Reading a nanobody's interface with a bacterial WYL domain-containing protein

The surface this nanobody covers is a patch of strands and neighboring loops on a bacterial WYL domain-containing protein. It offers exposed hydrophobic side chains, a glycine-rich stretch with accessible backbone, and an aspartate to one side.

Target sequence: MNPAICQAIRERRILAFTYDGHPRIVEPHCYGLTRTGKEAIRCYQTGGSGVRPDATPWHLMTVSKMIGLQILEDSFSTSRPGYKRGDEHMTTIFEQL

Starting nanobody: QVQLQESGGGLVQAGGSLTLSCAVSGLTLNSYTMGWFRQAPGKEREFVAAILHRIDITYYTDSVKGRFTISRDNAKNTVFLQMNSLKPEDTAVYYCAARRGRNYWLDLKEEEINYWGQGTQVTVSS

Structure prediction before any mutation:
């Protein structure tokens, strides 16, 4: 468990990292453990690359695959449409909006 | 009046290096996502690299990853493209490009570009 990710969600900070070869700039919404015991973040991508025109900007991204994770000074104000608390893909939630 | 002026192009042997510069006047670099495009003979202009406004997050087309590095010097109002391990396939006219910083996407499209440079020729001989 990374306390800095929990703090970023509490403060509504933007995250930046590389994932699957693409820079990702995201709004983290929920951080927890999946059924396979992997730490993951439910996030909404607002920048970078790697989102096809017809694809959802919502992701469930595994923390161990994030390269160069940065917590930006930039923040966001509210959750994005379609977000629901209590992410059903997580067995344990460390922090959420 | 906004001007983007590229320099540093030229003829170089395969495996060599060049540094392109884009001197910018009439805008502040931090307010723009800056990028490089290139156009090889007989081909459409293609995206090469971008650096995000305010934040030094970068993105590169696959064919140049690991060989090219985009950077900026805000004090000099200048963007650079360091090109290492050059190949004949890198032969092209290279264009500096600026997009207003209202969005954070780095896979730049030609239609999004607000200002273009005149281009500088890079020729890589084998």
């Amino acid at each position: 468990m990374n306390p800095a990710i929990c703090q970023a969600i509490r403060e509504r900070r933007i995250l930046a990292f590389t994932y699957d070869g693409h820079p990702r700039i995201v709004e983290p919404h929920c951080y927890g453990l999946t059924r396979t015991g992997k730490e993951a973040i439910r996030c909404y991508q607002t920048g970078g690359s790697g989102v096809r025109p017809d694809a959802t900007p919502w992701h469930l991204m595994t923390v161990s695959k994030m390269i160069g994770l940065q917590i930006l000074e930039d923040s966001f104000s509210t959750s994005r449409p379609g977000y629901k608390r209590g992410d059903e893909h997580m067995t344990t939630i460390f922090e959420q909006l | 009046q906004v001007q983007l002026q590229e320099s540093g192009g030229g003829l170089v042997q395969a495996g060599g290096s060049l540094t392109l510069s884009c001197a910018v006047s009439g805008l502040t670099l931090n307010s723009y996502t800056m990028g490089w495009f290139r156009q090889a003979p007989g081909k459409e202009r293609e995206f090469v690299a971008a650096i995000l406004h305010r934040i030094d997050i970068t993105y590169y087309t696959d064919s140049v990853k690991g060989r090219f590095t985009i950077s900026r010097d805000n004090a000099k109002n200048t963007v650079f493209l360091q090109m290492n391990s050059l190949k004949p396939e890198d032969t092209a006219v290279y264009y500096c490009a600026a997009r207003r910083g209202r969005n954070y996407w780095l896979d730049l499209k030609e239609e999004e570009i607000n200002y273009w440079g005149q281009g500088t020729q890079v020729t890589v001989s084998s």

Residues are numbered sequentially along each chain, not by an antibody scheme. Every structure and binding effect described here is inferred by computation, and none has been observed experimentally.

At the start, the binder's CDR2 loop meets target Pro23, Ile25, Ser49, Leu72 and Asp74. Its CDR3 loop lies along the target stretch from Gln45 to Val51 and also reaches Pro23 and Ile25, while its framework residue Lys65 hydrogen-bonds to the backbone of target Gly21. Each design makes one swap in the binder and is compared with the incumbent, the best design so far.

1. What does L106F do in CDR3, where leucine rests against target Pro23 and Gly48 and shares a backbone hydrogen bond with Gly48? Predicted binding is sharply reduced. The complex no longer settles into a reliable arrangement, so new contacts cannot be read. The ring may be too bulky for a spot where the two backbones meet.

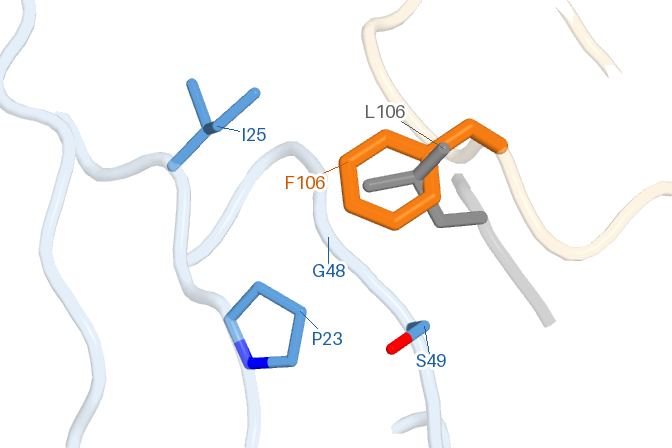
L106F beside target Pro23, Ile25, Gly48 and Ser49, with the old side chain gray, the new one orange and target residues blue. Here and below, any dashes link polar atoms that lie close in one sampled model; the text follows the consensus of the predictions, so the two can differ.

2. How does L106I fare, putting an isomer in place of that leucine against target Pro23 and Gly48? It underperforms in silico. Isoleucine keeps the Gly48 contact and hydrogen bond but misses Pro23, and binder Ile57 loses target Ile25. Branching next to the backbone probably fits less well than leucine's more distant fork.

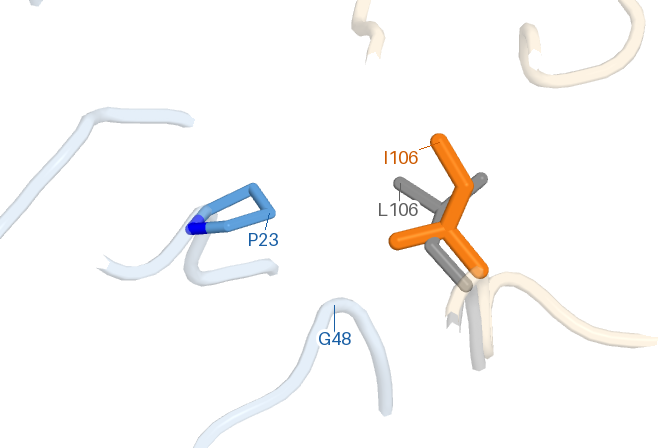
L106I with target Pro23 and Gly48.

3. What follows from W105I, where the CDR3 tryptophan covers target Gln45 through Ser49 plus Val51 and hydrogen-bonds to the Thr46 backbone? The swap is computed to be strongly unfavorable. Isoleucine only grazes target Thr46, Gly47 and Gly48, although binder Asp107 gains a hydrogen bond to the target's Gly50 backbone. Glycines leave a flat surface that likely needs a broad ring to cover it.

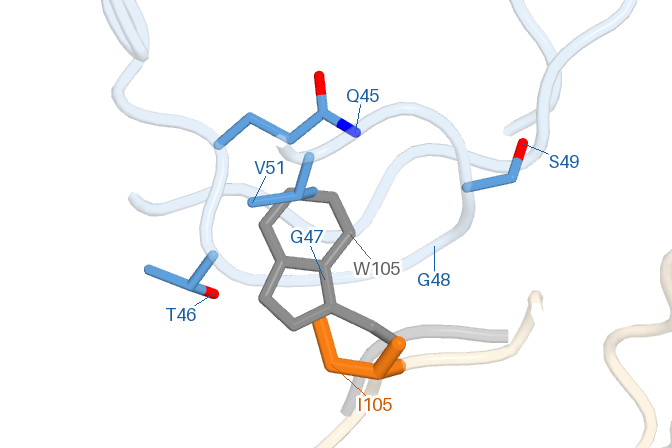
W105I with the target stretch from Gln45 to Ser49 and Val51.

4. Consider D107H, at a CDR3 aspartate that leans on target Ser49: what changes? It is predicted to weaken binding. Histidine finds no lasting partner, and binder Ile57 loses target Ile25. Aspartate's compact shape or its charge may help seat the loop.

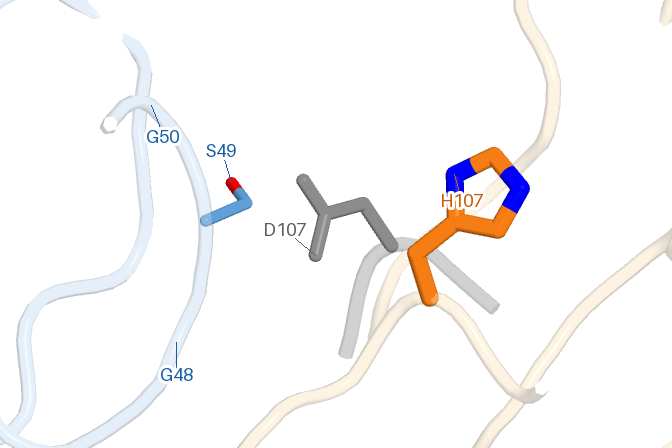
D107H with target Gly48, Ser49 and Gly50.

5. What is the effect of L52N, given that this CDR2 leucine only brushes target Ile25? The design underperforms badly in silico. Asparagine makes no persistent contact with the target. So faint a lost contact hardly explains the result, and leucine may also support the binder's own loops.

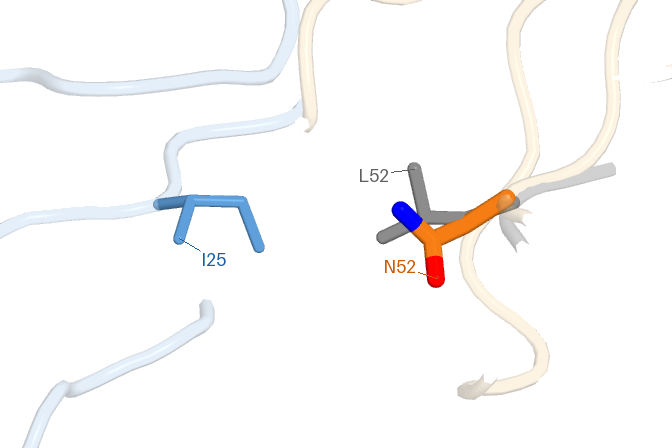
L52N with target Ile25.

6. How does I57L compare, at a CDR2 isoleucine that sits against target Ile25? Predicted binding is essentially unchanged, and the incumbent stays. Leucine touches both Pro23 and Ile25 on the target, and binder Leu52 closes in on Ile25. Either aliphatic shape seems to serve, and added contacts need not bring a gain.

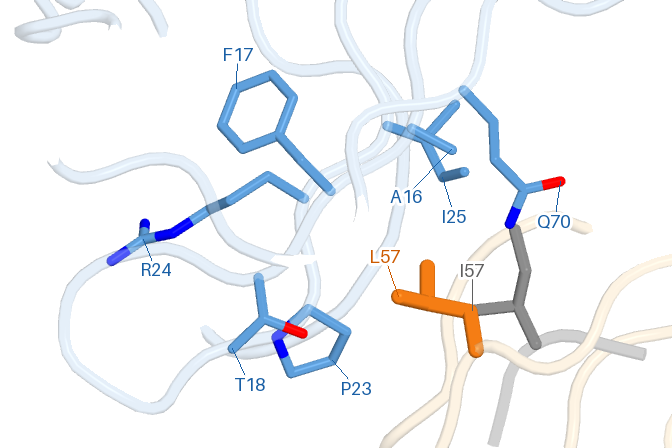
I57L amid target residues including Ala16, Pro23, Ile25 and Gln70.

7. What happens with Y59A, which trims a CDR2 tyrosine lying against target Pro23 and Ser49? Predicted binding is improved, and this design becomes the incumbent. Alanine keeps Pro23 and gives up Ser49. The contacts alone do not explain the gain, but removing the ring might relieve crowding.

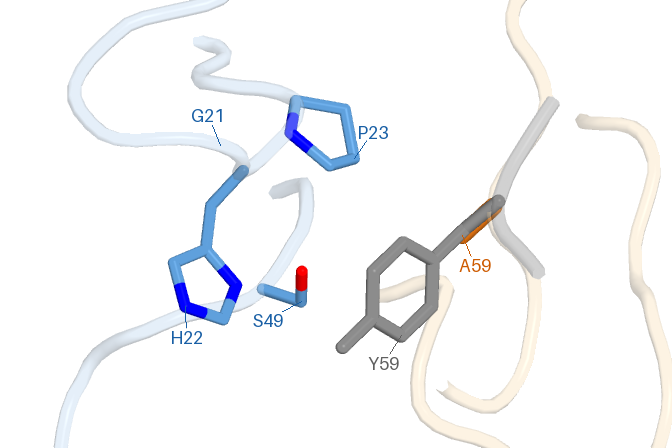
Y59A with target Gly21, His22, Pro23 and Ser49.

8. With Ala59 in place, what does L52A do to the leucine that skims target Ile25? The swap is computed to be unfavorable. Alanine holds no regular contact with the target, and binder Trp105 loses target Ser49. Together with the asparagine result, this suggests that hydrophobic bulk here helps organize the binding surface.

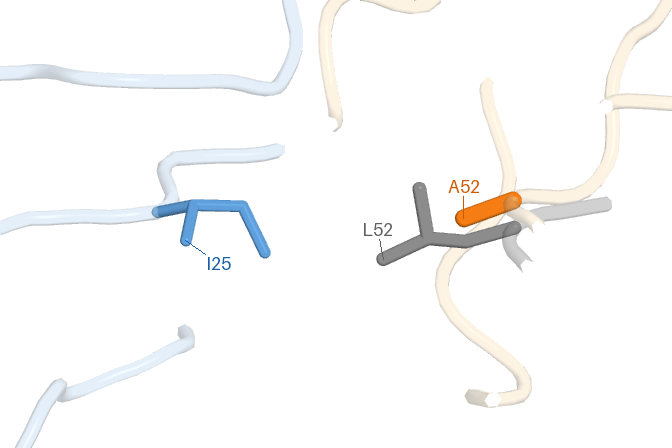
L52A with target Ile25.

9. What comes of R54Y, at the CDR2 arginine that forms a salt bridge with target Asp74? Predicted binding is reduced. Tyrosine lies against Asp74 and hydrogen-bonds to it, but a neutral hydroxyl probably replaces only part of the attraction between opposite charges.

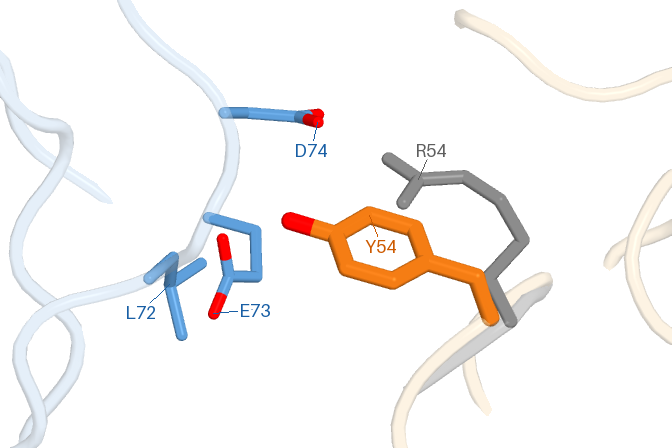
R54Y with target Leu72, Glu73 and Asp74.

10. In the incumbent, CDR3 Tyr104 touches target Ile25 and Asp74, hydrogen-bonds to Asp74 and pairs its backbone with target Gly48, so what does Y104F do? It outperforms in silico and becomes the incumbent, carrying Ala59 with it. Phenylalanine keeps both side-chain contacts and the backbone bond, but the Asp74 hydrogen bond goes, as does binder Trp105's contact with target Ser49. Perhaps the hydroxyl's bond did not repay the cost of removing it from water.

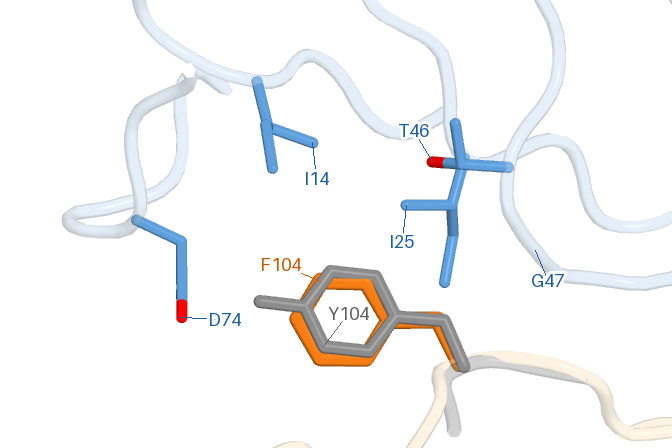
Y104F with target Ile14, Ile25, Thr46, Gly47 and Asp74.

11. How does W105R fare, now that the tryptophan spans target Gln45 through Gly48 and Val51 and still bonds to the Thr46 backbone? It is predicted to weaken binding severely. No trustworthy placement of the binder emerges. Arginine is long and can donate hydrogen bonds, but its flexible, charged chain is probably a poor substitute for a rigid aromatic face.

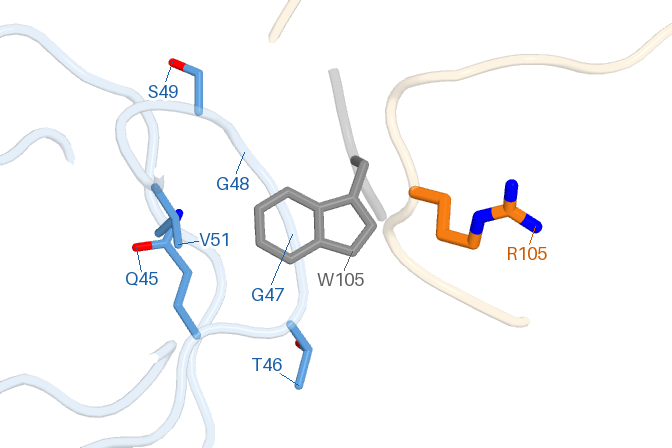
W105R with the target stretch from Gln45 to Ser49 and Val51.

12. What about A59P, where the incumbent's alanine touches target Pro23? Predicted binding is greatly reduced, and the model cannot dock the binder with confidence. Proline is also small, but it restricts the backbone and lacks an amide hydrogen, so it may distort this stretch of the nanobody.

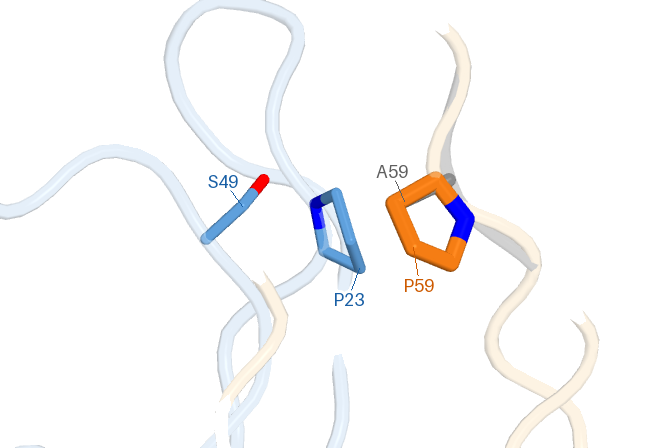
A59P laid onto the earlier design's pose, with target Pro23 and Ser49.

13. What does W105F do, placing a different aromatic where tryptophan covers target Gln45 through Gly48 and Val51? The result is computed to be highly unfavorable. Phenylalanine reaches only Thr46 and Gly47 and cannot make the side-chain hydrogen bond to the Thr46 backbone. The site appears to need both the breadth of the indole and its NH group.

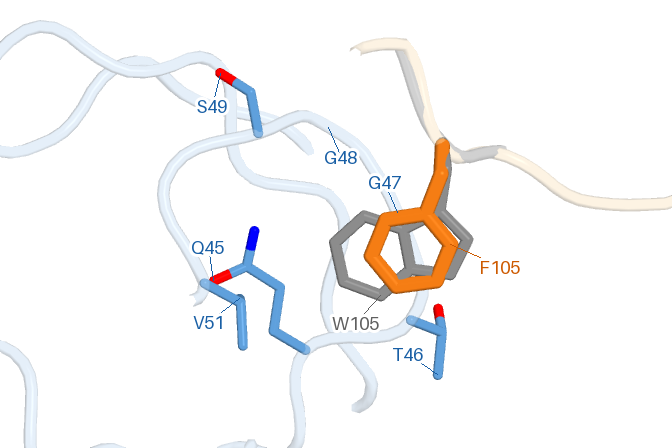
W105F with the target stretch from Gln45 to Ser49 and Val51.

14. How does L106I behave alongside Ala59 and Phe104, with leucine still against target Pro23 and Gly48? This time it underperforms by a wide margin in silico. Isoleucine again keeps the Gly48 contact and backbone bond while missing Pro23. The repeat supports the idea that leucine's shape matters, though the contacts do not explain the larger penalty.

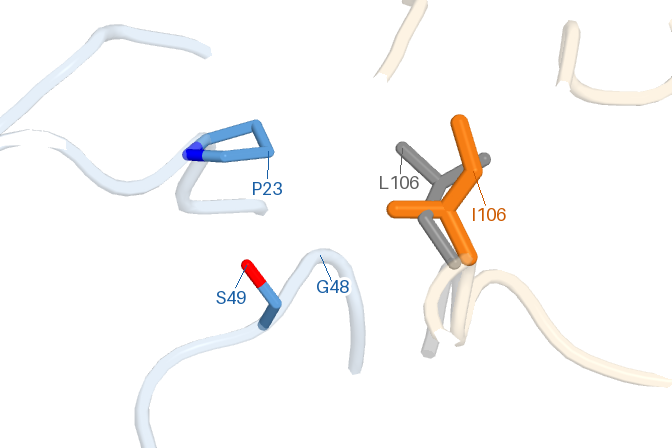
L106I with target Pro23, Gly48 and Ser49.

15. What is the effect of T58V, at a CDR2 threonine that only just reaches target Pro23? Predicted binding stays about level, and the incumbent is kept. Valine is equally marginal against Pro23, suggesting that the threonine hydroxyl contributes little.

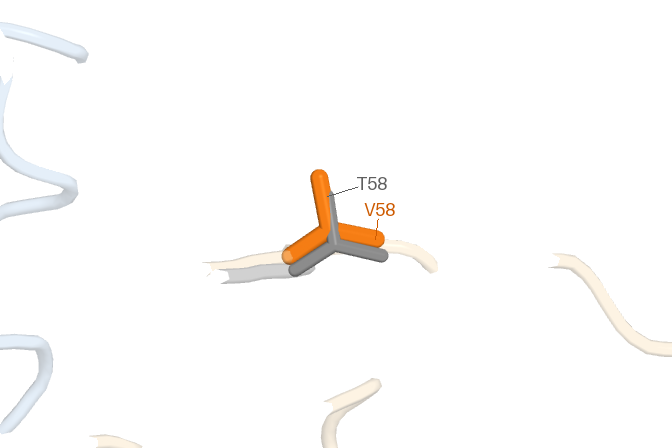
T58V, with no target residue close enough to be drawn.

16. And T58F, which puts a large ring in place of the same threonine at the fringe of target Pro23? The swap is computed to be roughly neutral and is not carried forward. Phenylalanine also merely grazes Pro23, so this side chain probably points away from the interface.

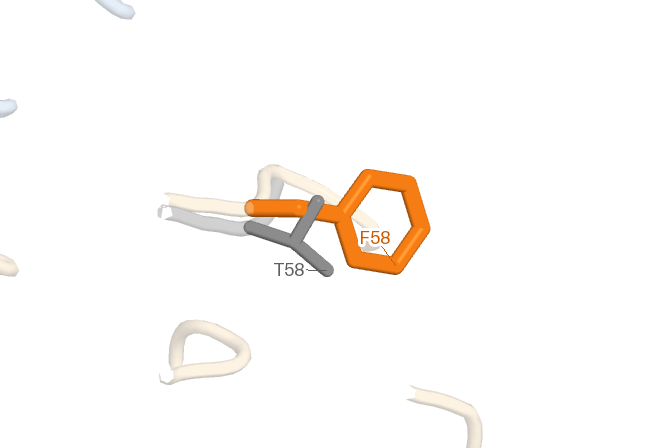
T58F, with no target residue near enough to appear.

17. What follows from R54F, at the arginine paired with target Asp74? Predicted binding is much reduced. Phenylalanine lies against target Leu72 and Asp74, while binder Ile55 loses Leu72 and binder Phe104 loses Asp74. Unlike arginine or tyrosine, it offers the carboxylate no polar partner, and it may displace its neighbors too.

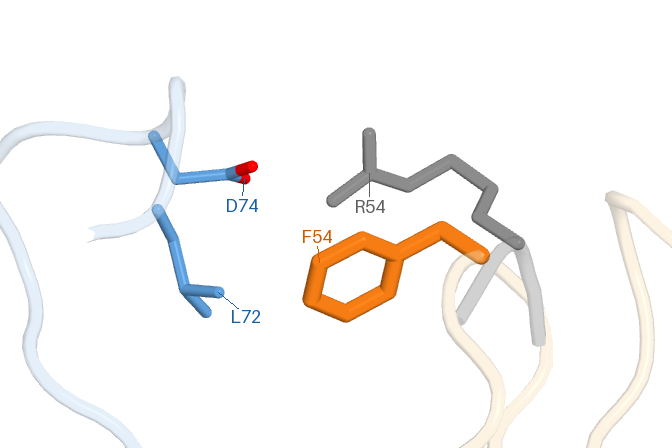
R54F with target Leu72 and Asp74.

18. How does D107T compare, where aspartate rests on target Ser49? It is predicted to weaken binding. Threonine makes only glancing contact with target Gly48 and Ser49. Since histidine also fell short, polarity alone seems insufficient, though these designs do not separate aspartate's charge from its shape.

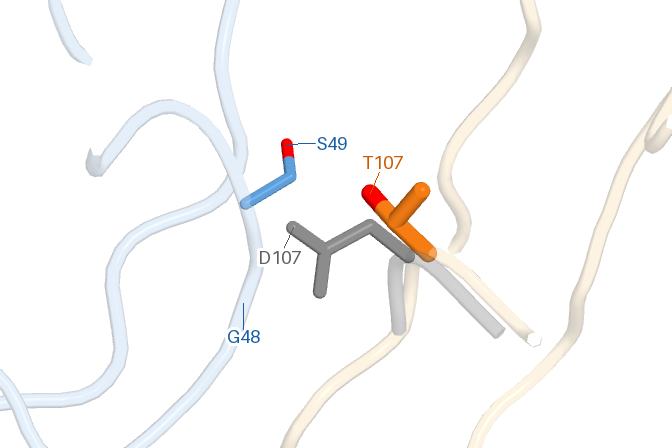
D107T with target Gly48 and Ser49.

19. What does I57Q do to the isoleucine lying against target Ile25? The design underperforms heavily in silico. Glutamine touches target Ala16 instead of Ile25. Leucine was tolerated here, so the likely cause is a polar amide replacing a hydrophobic partner for Ile25.

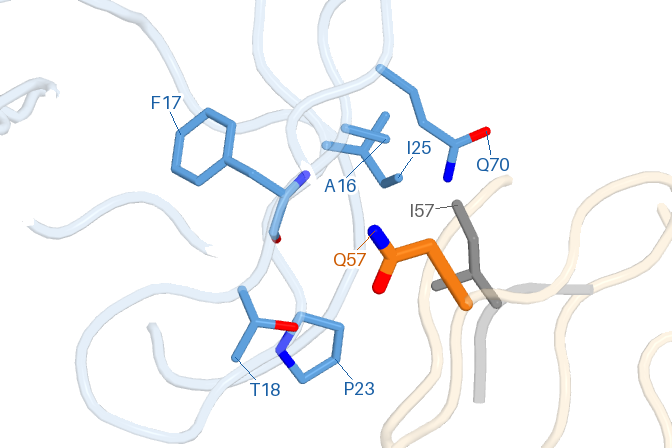
I57Q amid target residues including Ala16, Pro23, Ile25 and Gln70.

The best design overall is Y59A+Y104F. It outperforms the starting nanobody in silico, and its interface is predicted with confidence.

Final nanobody: QVQLQESGGGLVQAGGSLTLSCAVSGLTLNSYTMGWFRQAPGKEREFVAAILHRIDITAYTDSVKGRFTISRDNAKNTVFLQMNSLKPEDTAVYYCAARRGRNFWLDLKEEEINYWGQGTQVTVSS

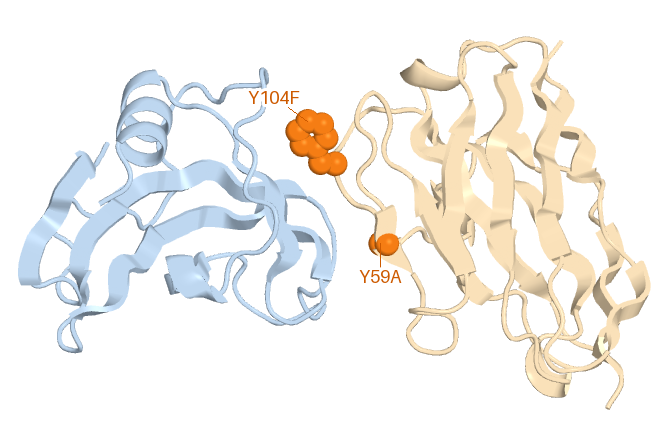
The whole final complex, with the target pale blue, the binder pale orange and the side chains that differ from the start as orange spheres.

What does this target want from a binder? Along its glycine-rich stretch, the predictions favor tryptophan at binder position 105, covering the surface and bonding to the target's Thr46 backbone. They favor phenylalanine at 104 against target Ile25 and leucine at 106 against target Pro23, both pairing their backbones with target Gly48. Aspartate is preferred at 107, beside target Ser49.

In CDR2, the predictions favor arginine at 54 to meet target Asp74, isoleucine or leucine at 57 against target Ile25, leucine at 52, and a small alanine at 59. Position 58 accepts varied side chains. Binder Ile55 and Lys65 also touch the target, at Leu72 and Gly21, but were never varied.

The predictions argue against trading the tryptophan for a smaller or charged residue, placing isoleucine or phenylalanine at 106, removing the charge at 54 or 107, putting polar amides at 52 or 57, shrinking 52, or introducing proline at 59. Both computed gains came from trimming a tyrosine, so fit appears to matter more here than added contacts.